The target was a MOSC domain-containing protein from Verrucomicrobiota.

Target sequence: MPRAVIHGIYTSPGHNYFGHHDQTPDEHEIVEHEAVELIAGKGIPGDRFFEWKDDYKGQLTLIDRGVIDDIRQHAENPDLPASAFRRNVVVSGIDLNHLVGRVFRLGDALLEGTQKCAPCYWMDQACGKAGTEKLMHNRGGLRCRILESGTIRTGEAGFSS

Starting binder: GISEEEMKKSSDAELKKRFDIDQDIAKVRISPFEDGFYVIIRYYGDNEDDIRTKVEFFPKVNQ

This is the structural model for those sequences.
Amino acid sequence: MPRAVIHGIYTSPGHNYFGHHDQTPDEHEIVEHEAVELIAGKGIPGDRFFEWKDDYKGQLTLIDRGVIDDIRQHAENPDLPASAFRRNVVVSGIDLNHLVGRVFRLGDALLEGTQKCAPCYWMDQACGKAGTEKLMHNRGGLRCRILESGTIRTGEAGFSS
Amino acid sequence: GISEEEMKKSSDAELKKRFDIDQDIAKVRISPFEDGFYVIIRYYGDNEDDIRTKVEFFPKVNQ
């Protein structure tokens, strides 16, 4: 199996765009981690979706590094932070769309791919360039449930399916 | 052992017996994994909003 790489792990204790487009969003820090525990049925402790509800489809989110790279290049914005994508884990070496409906192992955790993430509607504005959201069509990432708890960390990660 | 195809044909009653579940089954997912498969059973706990999960790996049946 190809080796996967985890490039970044991000959490936020609150929602920055809590349902109100015409209001100033709440300012919650994005926390970057070298390692996190993934808790079965719940998510990442301290993340805004931790224990959100039973059987929640989005206990953890993954995004392919390649789409972030493509958007940085297209928008001529190499400093666009990966955290602007609001996913928990930036990965490479995994075909995320193939994992919808599949069980897979990442690091020490067992995961279930539940559905594709929608493209980031805010991306054109965040980049200052039209057409960047379109680059995320079918590449928005993967929502997951955590089936067995385990640690993930940045760097090379075990992956199997 | 049991094959993935035999598991897919299992009734709820058979699954409840095999996985020692007394409650009603909400959903079953069977997913290939390496040289076997996982079974994920979601079942109701105390009410319809209380979803509990059992997960078990089954190796490939020798062919």

All structures and effects on binding described here were computed with a model, not measured.

The first trial changed binder Arg42 to Phe. From the second strand, the arginine formed salt bridges with target Asp55 and Glu112 while lying against the like-charged Arg145. Built from the starting design, this variant was predicted to be the weaker binder and was dropped. The ring still met Arg145, but both bridges went, as did the contacts of binder Ile40 and Val55 with target Val103 and Leu147, respectively. A new bridge from binder Lys27 to Asp55 apparently could not compensate.

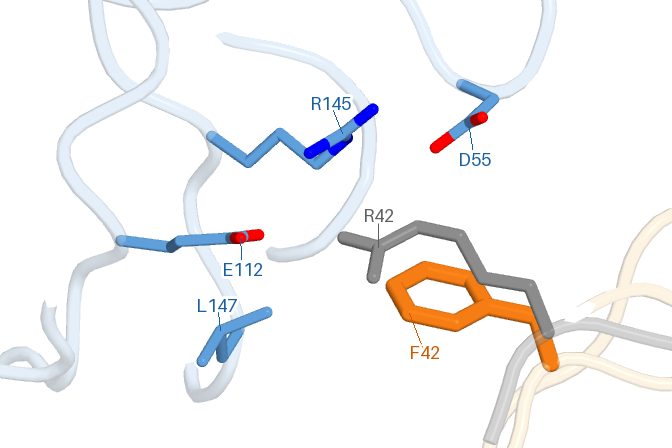
Binder Arg42 to Phe, with the old side chain in gray, the new one in orange, and target Asp55, Glu112, Arg145 and Leu147 in blue. Dashes in these pictures mark polar contacts in a single prediction; some don't hold up in repeat predictions, and the text doesn't count them.

Next came binder Phe33 to Val, in a loop where the ring nestled among target Val103, Phe104, Arg105, Leu110, Ser160 and Ser161. This mutation greatly impaired predicted binding and was not kept. The model could not place the variant reliably, so its contacts were unknown, but valine was probably too small to cover so broad a patch.

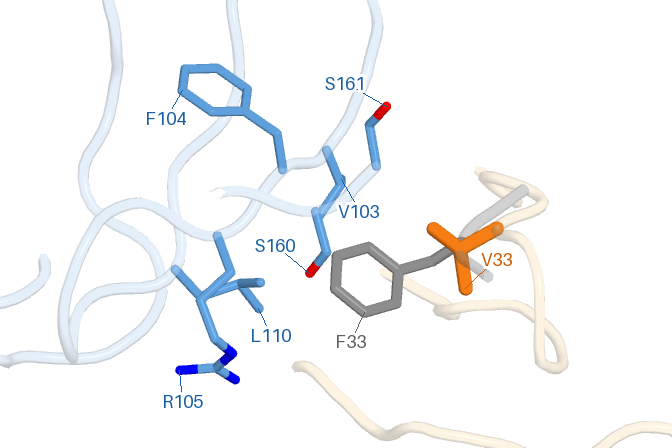
Binder Phe33 to Val, with target Val103, Phe104, Arg105, Leu110, Ser160 and Ser161.

The third trial took binder Ile51 to Tyr. This third-strand residue rested on target Asp55 and hydrogen-bonded through its backbone to Asp54. The modelled interaction was disfavoured, leaving the starting design as the baseline. No dependable arrangement of the complex emerged, so a poor fit for the larger ring was only a guess.

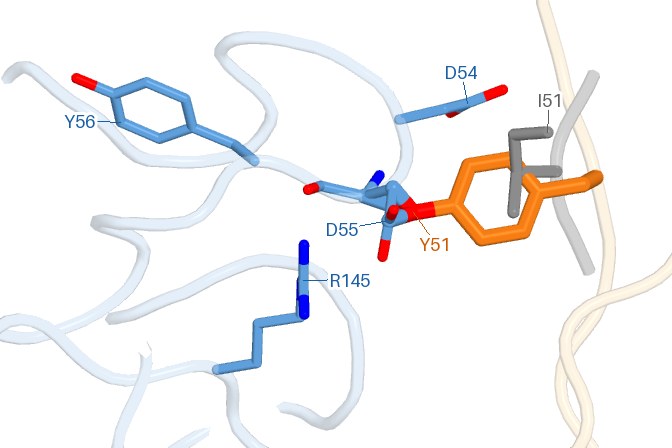
Binder Ile51 to Tyr, with target Asp54, Asp55, Tyr56 and Arg145.

The fourth trial paired Arg29 to Leu with Pro32 to Gln on the binder's first strand. Arg29 hydrogen-bonded to the backbone of target Gly101 and bridged to Glu112, close to Arg145, while Pro32 only grazed target Arg102, Val103 and Ser161. The variant was computed to be the stronger binder and became the baseline. Leu29 lay against Glu112 without the polar bonds, and Gln32 stayed peripheral. Removing a positive charge near Arg145 may have helped, though the two mutations were not tested separately.

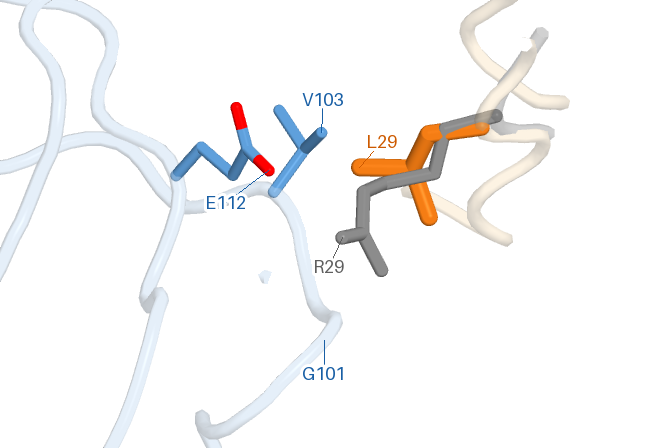
Binder Arg29 to Leu, with target Gly101, Val103 and Glu112.

Binder Asp49 to Lys then reversed the charge of a loop residue that just brushed target Asp54. Once introduced, it improved predicted binding and was carried forward. The lysine made no more contact than the aspartate had, so the likely reason was longer-range electrostatics, with attraction replacing repulsion near the target's acidic loop.

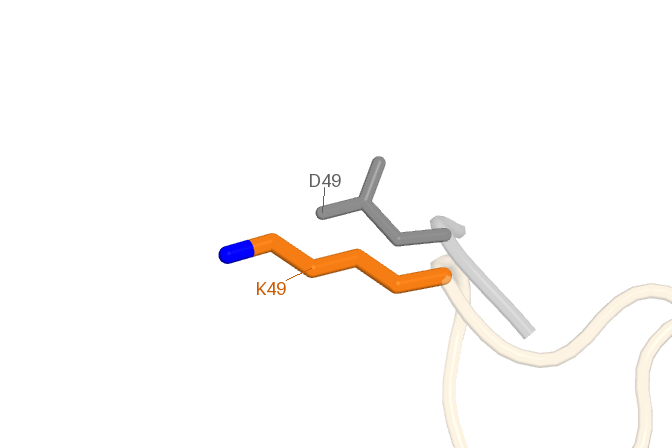
Binder Asp49 to Lys, with no target residue near enough to be drawn.

The sixth trial combined binder Arg42 to Lys and Ile51 to Pro, altering the residue that bridged target Asp55 and Glu112 and the one whose backbone bonded to Asp54. The computed interaction was strongly disfavoured, and the baseline stood. Lys42 reached Asp55 but not Glu112, and Pro51 touched Asp55 but lost the hydrogen bond. Lysine lacks arginine's broad charged head and proline has no backbone NH, so either or both could have been responsible.

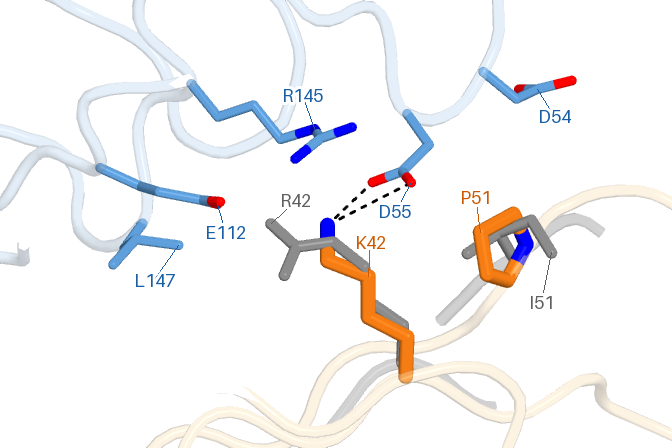
Binder Arg42 to Lys and Ile51 to Pro, with target Asp54, Asp55, Glu112, Arg145 and Leu147.

Ile40 to Arg and Arg42 to Ser followed together on the binder's second strand. Ile40 sat on target Val103 and Leu147, next to the salt bridges of Arg42. This variant was predicted to be much the weaker binder and was discarded. Its position on the target was uncertain. Plausibly it put charge on a hydrophobic patch while removing it from an acidic one, but the effects could not be separated.

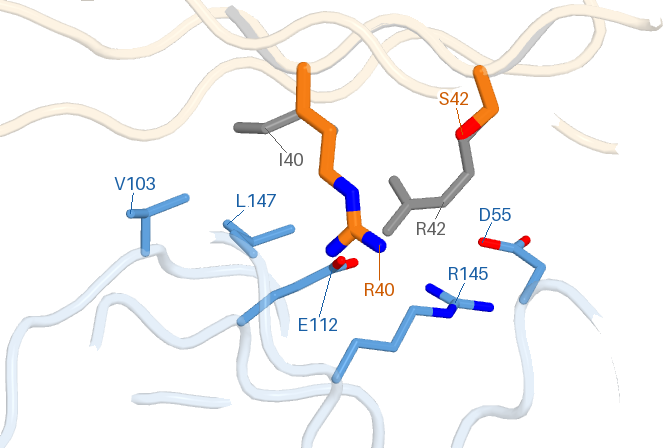
Binder Ile40 to Arg and Arg42 to Ser, laid onto the earlier design's pose, with target Asp55, Val103, Glu112, Arg145 and Leu147.

The eighth trial changed binder Ile40 to Val, taking one carbon from the side chain that met target Val103 and Leu147. The mutation improved modelled binding and joined the baseline. Val40 kept Leu147 and let go of Val103, so the contacts did not explain the gain. Perhaps a smaller, still hydrophobic residue let its neighbours settle more comfortably.

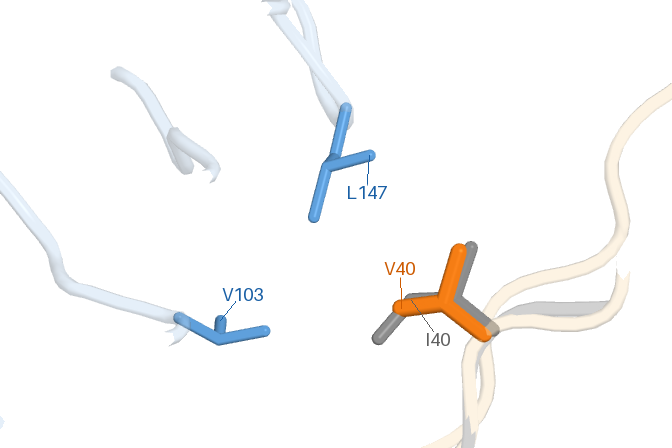
Binder Ile40 to Val, with target Val103 and Leu147.

Binder Gln23 to Lys involved a loop residue with no lasting contact with the target. The predicted interaction was essentially unaffected, and Gln23 stayed. The lysine found no partner either, suggesting that extra positive charge was not useful just anywhere.

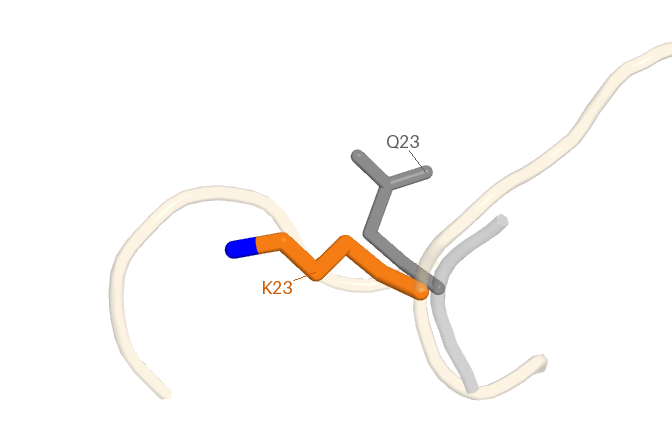
Binder Gln23 to Lys, with no target residue within drawing range.

The tenth trial joined Lys16 to Gln, in the binder's second helix, with Asn47 to Ser, in a loop. Neither original residue consistently touched the target. The variant was modelled as a far weaker binder and was set aside. The new residues also stayed off the interface, yet binder Glu34 lost its hydrogen bonds to target Ser160 and Ser161. The effect was presumably indirect, and the contacts did not show how it arose or from which mutation.

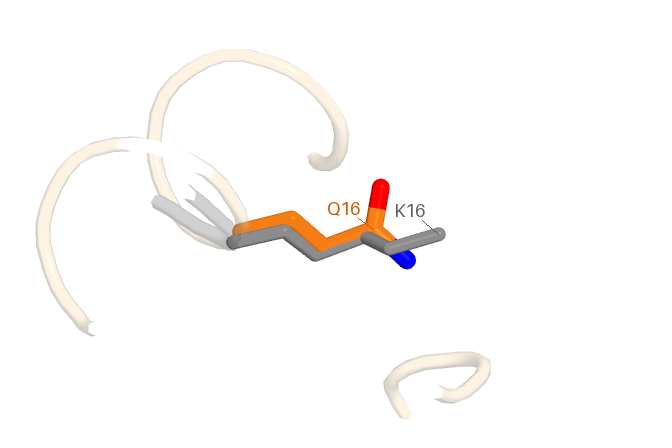
Binder Lys16 to Gln, with no target residue close enough to show.

Then came binder Ile51 to Gln, where the isoleucine in the current baseline simply leaned on target Asp55. The substitution impaired predicted binding and was not retained. Gln51 only skimmed Asp54 and Asp55, and binder Arg42 lost its bridge to target Glu112. Together with the tyrosine and proline variants, this suggested that isoleucine's shape helped seat this end of the interface.

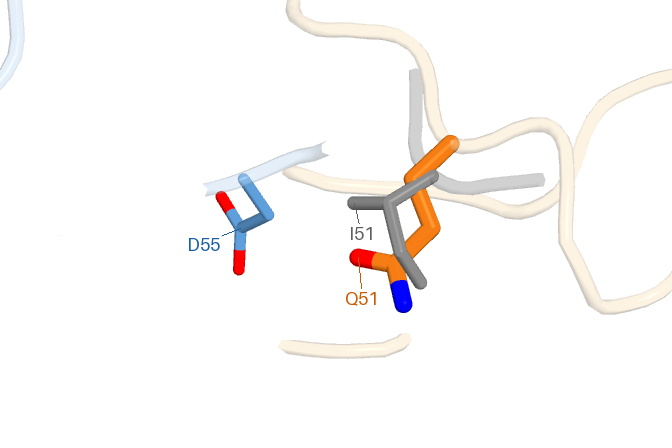
Binder Ile51 to Gln, with target Asp55.

The twelfth trial took binder Val55 to Ala on the third strand, where the valine lay against target Leu147. The interaction was heavily disfavoured in the model, so valine remained. Alanine no longer held any regular contact with the target. It was probably too short to reach Leu147, leaving that hydrophobic side chain less well covered.

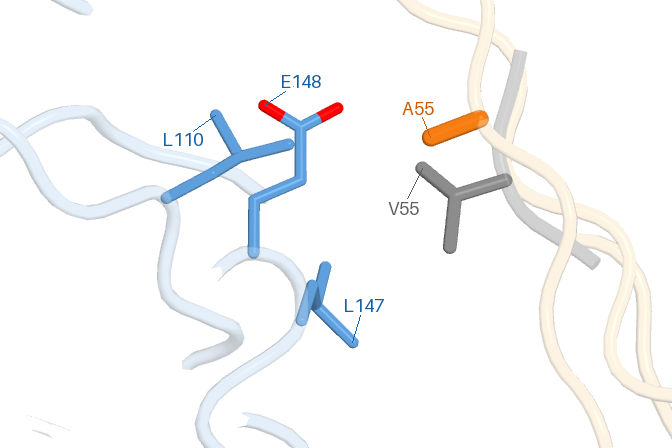
Binder Val55 to Ala, with target Leu110, Leu147 and Glu148.

Binder Glu34 to Asn altered a loop residue that touched and hydrogen-bonded to target Ser160 and made a backbone-to-backbone bond with Ser161. The variant was predicted to bind neither appreciably more strongly nor more weakly, and the baseline was unchanged. Asn34 kept only the backbone bond, which implied that glutamate's contact with Ser160 contributed little by itself.

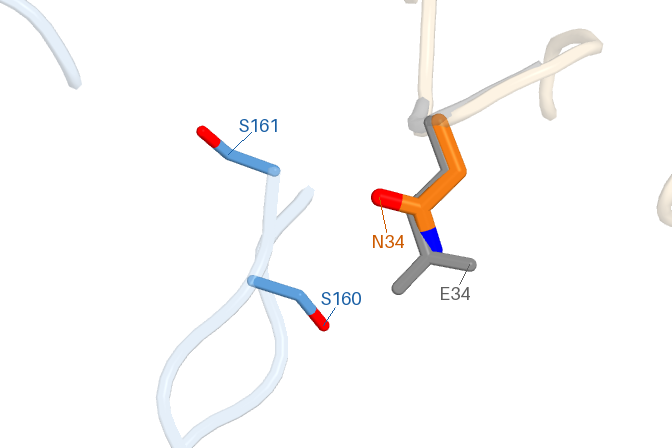
Binder Glu34 to Asn, with target Ser160 and Ser161.

The fourteenth trial, binder Phe33 to Tyr, added a hydroxyl to the ring lodged among target Val103, Phe104, Arg105, Leu110 and the terminal serines. This severely impaired computed binding and was rejected. Tyr33 hydrogen-bonded to Ser160 and touched only the serines, while binder Glu34 lost its hold on Ser160. The hydroxyl was probably costly to bury and drew the ring away from the target's strands. With the valine result, this pointed to a site needing both bulk and a nonpolar tip.

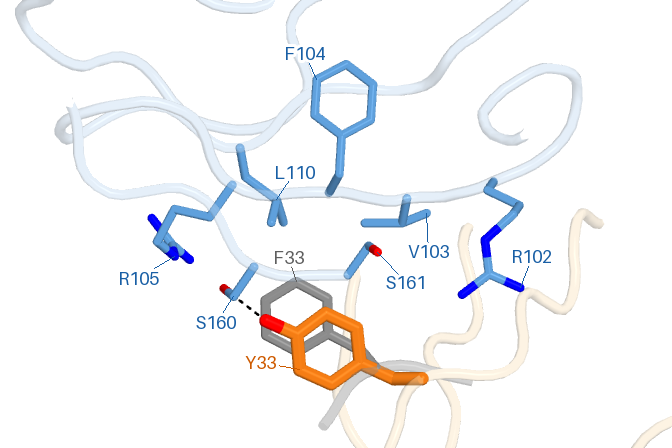
Binder Phe33 to Tyr, with target Arg102, Val103, Phe104, Arg105, Leu110, Ser160 and Ser161.

Next was binder Arg42 to Leu, with the arginine still bridging target Asp55 and Glu112 alongside Arg145. The predicted interaction was sharply disfavoured, and arginine was retained. The complex could not be modelled with confidence. Since no replacement tried here, alone or in a pair, was seen to engage both acids, that ability seemed the likeliest value of arginine.

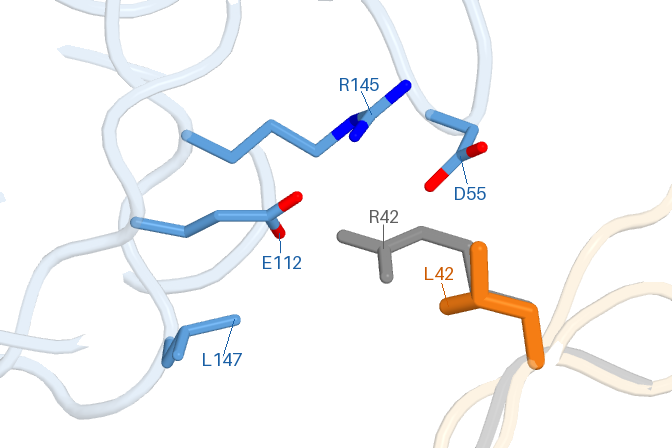
Binder Arg42 to Leu, laid onto the earlier design's pose, with target Asp55, Glu112, Arg145 and Leu147.

The sixteenth trial changed binder Tyr38 to Trp. On the second strand, the tyrosine covered target Val103 and Leu110 and hydrogen-bonded to Arg105. The variant was computed to be the weaker binder and went no further. Trp38 kept the hydrophobic contacts but not the hydrogen bond, and binder Phe33 lost touch with Val103 and Arg105. The larger ring may have crowded its neighbour.

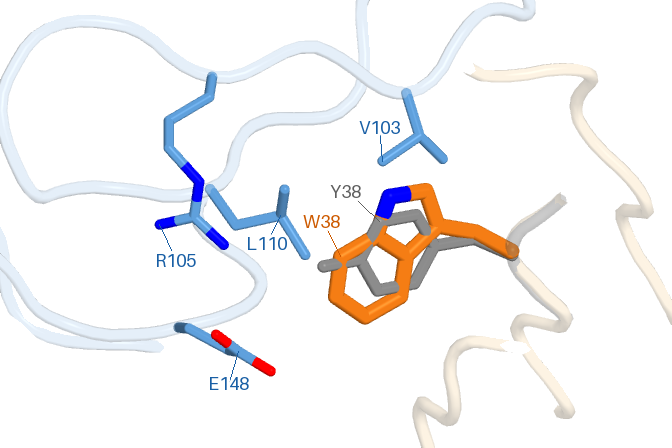
Binder Tyr38 to Trp, with target Val103, Arg105, Leu110 and Glu148.

The seventeenth trial brought together binder Glu14 to Asp in the second helix, Ala26 to Lys and Gln32 to Pro in the first strand, and Ile41 to Val in the second. Gln32 lightly brushed target Arg102, Val103 and Ser161, and the others had no persistent partner on the target. The modelled interaction was favoured, and all four were kept. Lys26 formed a salt bridge with target Asp55, while binder Ile51 settled against Asp54 and regained its backbone bond to it. The restored Pro32 remained marginal, and Asp14 and Val41 stayed clear. Closer engagement of the acidic loop was a plausible cause, though no mutation could be credited alone.

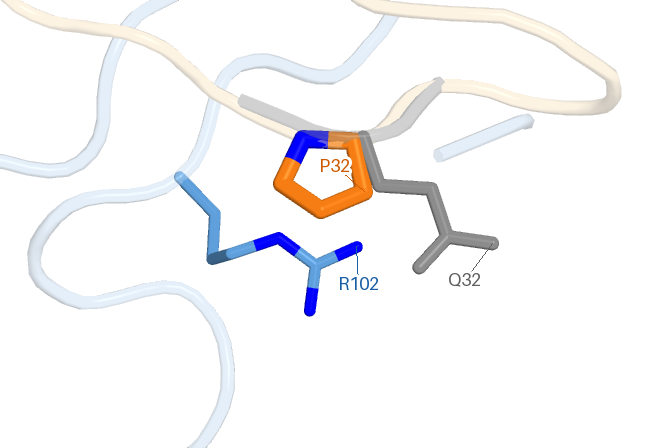
Binder Gln32 to Pro, with target Arg102.

That variant was the best of the run, with a confidently modelled interface and predicted binding far better than at the start. It carried Glu14 to Asp, Ala26 to Lys, Arg29 to Leu, Ile40 to Val, Ile41 to Val and Asp49 to Lys.

Final binder: GISEEEMKKSSDADLKKRFDIDQDIKKVLISPFEDGFYVVVRYYGDNEKDIRTKVEFFPKVNQ

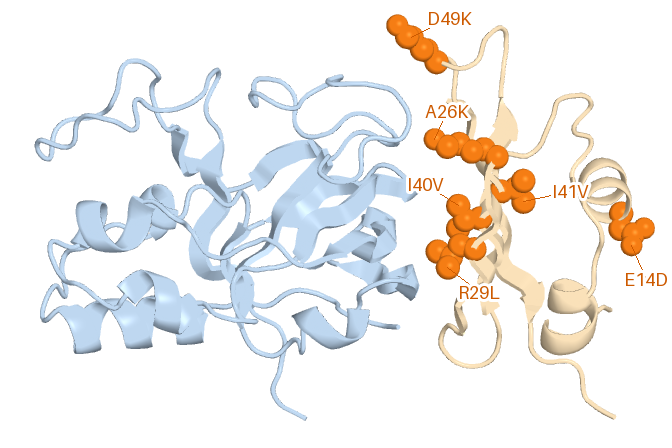
The whole final complex, with the target in pale blue, the binder in pale orange and side chains that differ from the start as orange spheres.

Overall, the predictions favoured a binder that laid closely fitted hydrophobic side chains over the target's strands. That meant phenylalanine at binder position 33 and tyrosine at 38 over target Val103 and Leu110, with valines at 40 and 55 against target Leu147. Binder Ser31 and Glu34 added hydrogen bonds to the target's backbone, and asparagine served about as well at 34.

Around target Asp54, Asp55 and Glu112, the predictions favoured well-placed positive charge on the binder: above all Arg42, supported by Lys49 and perhaps Lys26, with Ile51 resting against the acidic loop. Leucine at 29 may also have been preferable to an arginine close to target Arg145. The changes to avoid, by the same predictions, were shrinking Phe33 or giving it a hydroxyl, enlarging Tyr38, shortening Val55, replacing Arg42 or Ile51, and, less certainly, putting a charge at position 40.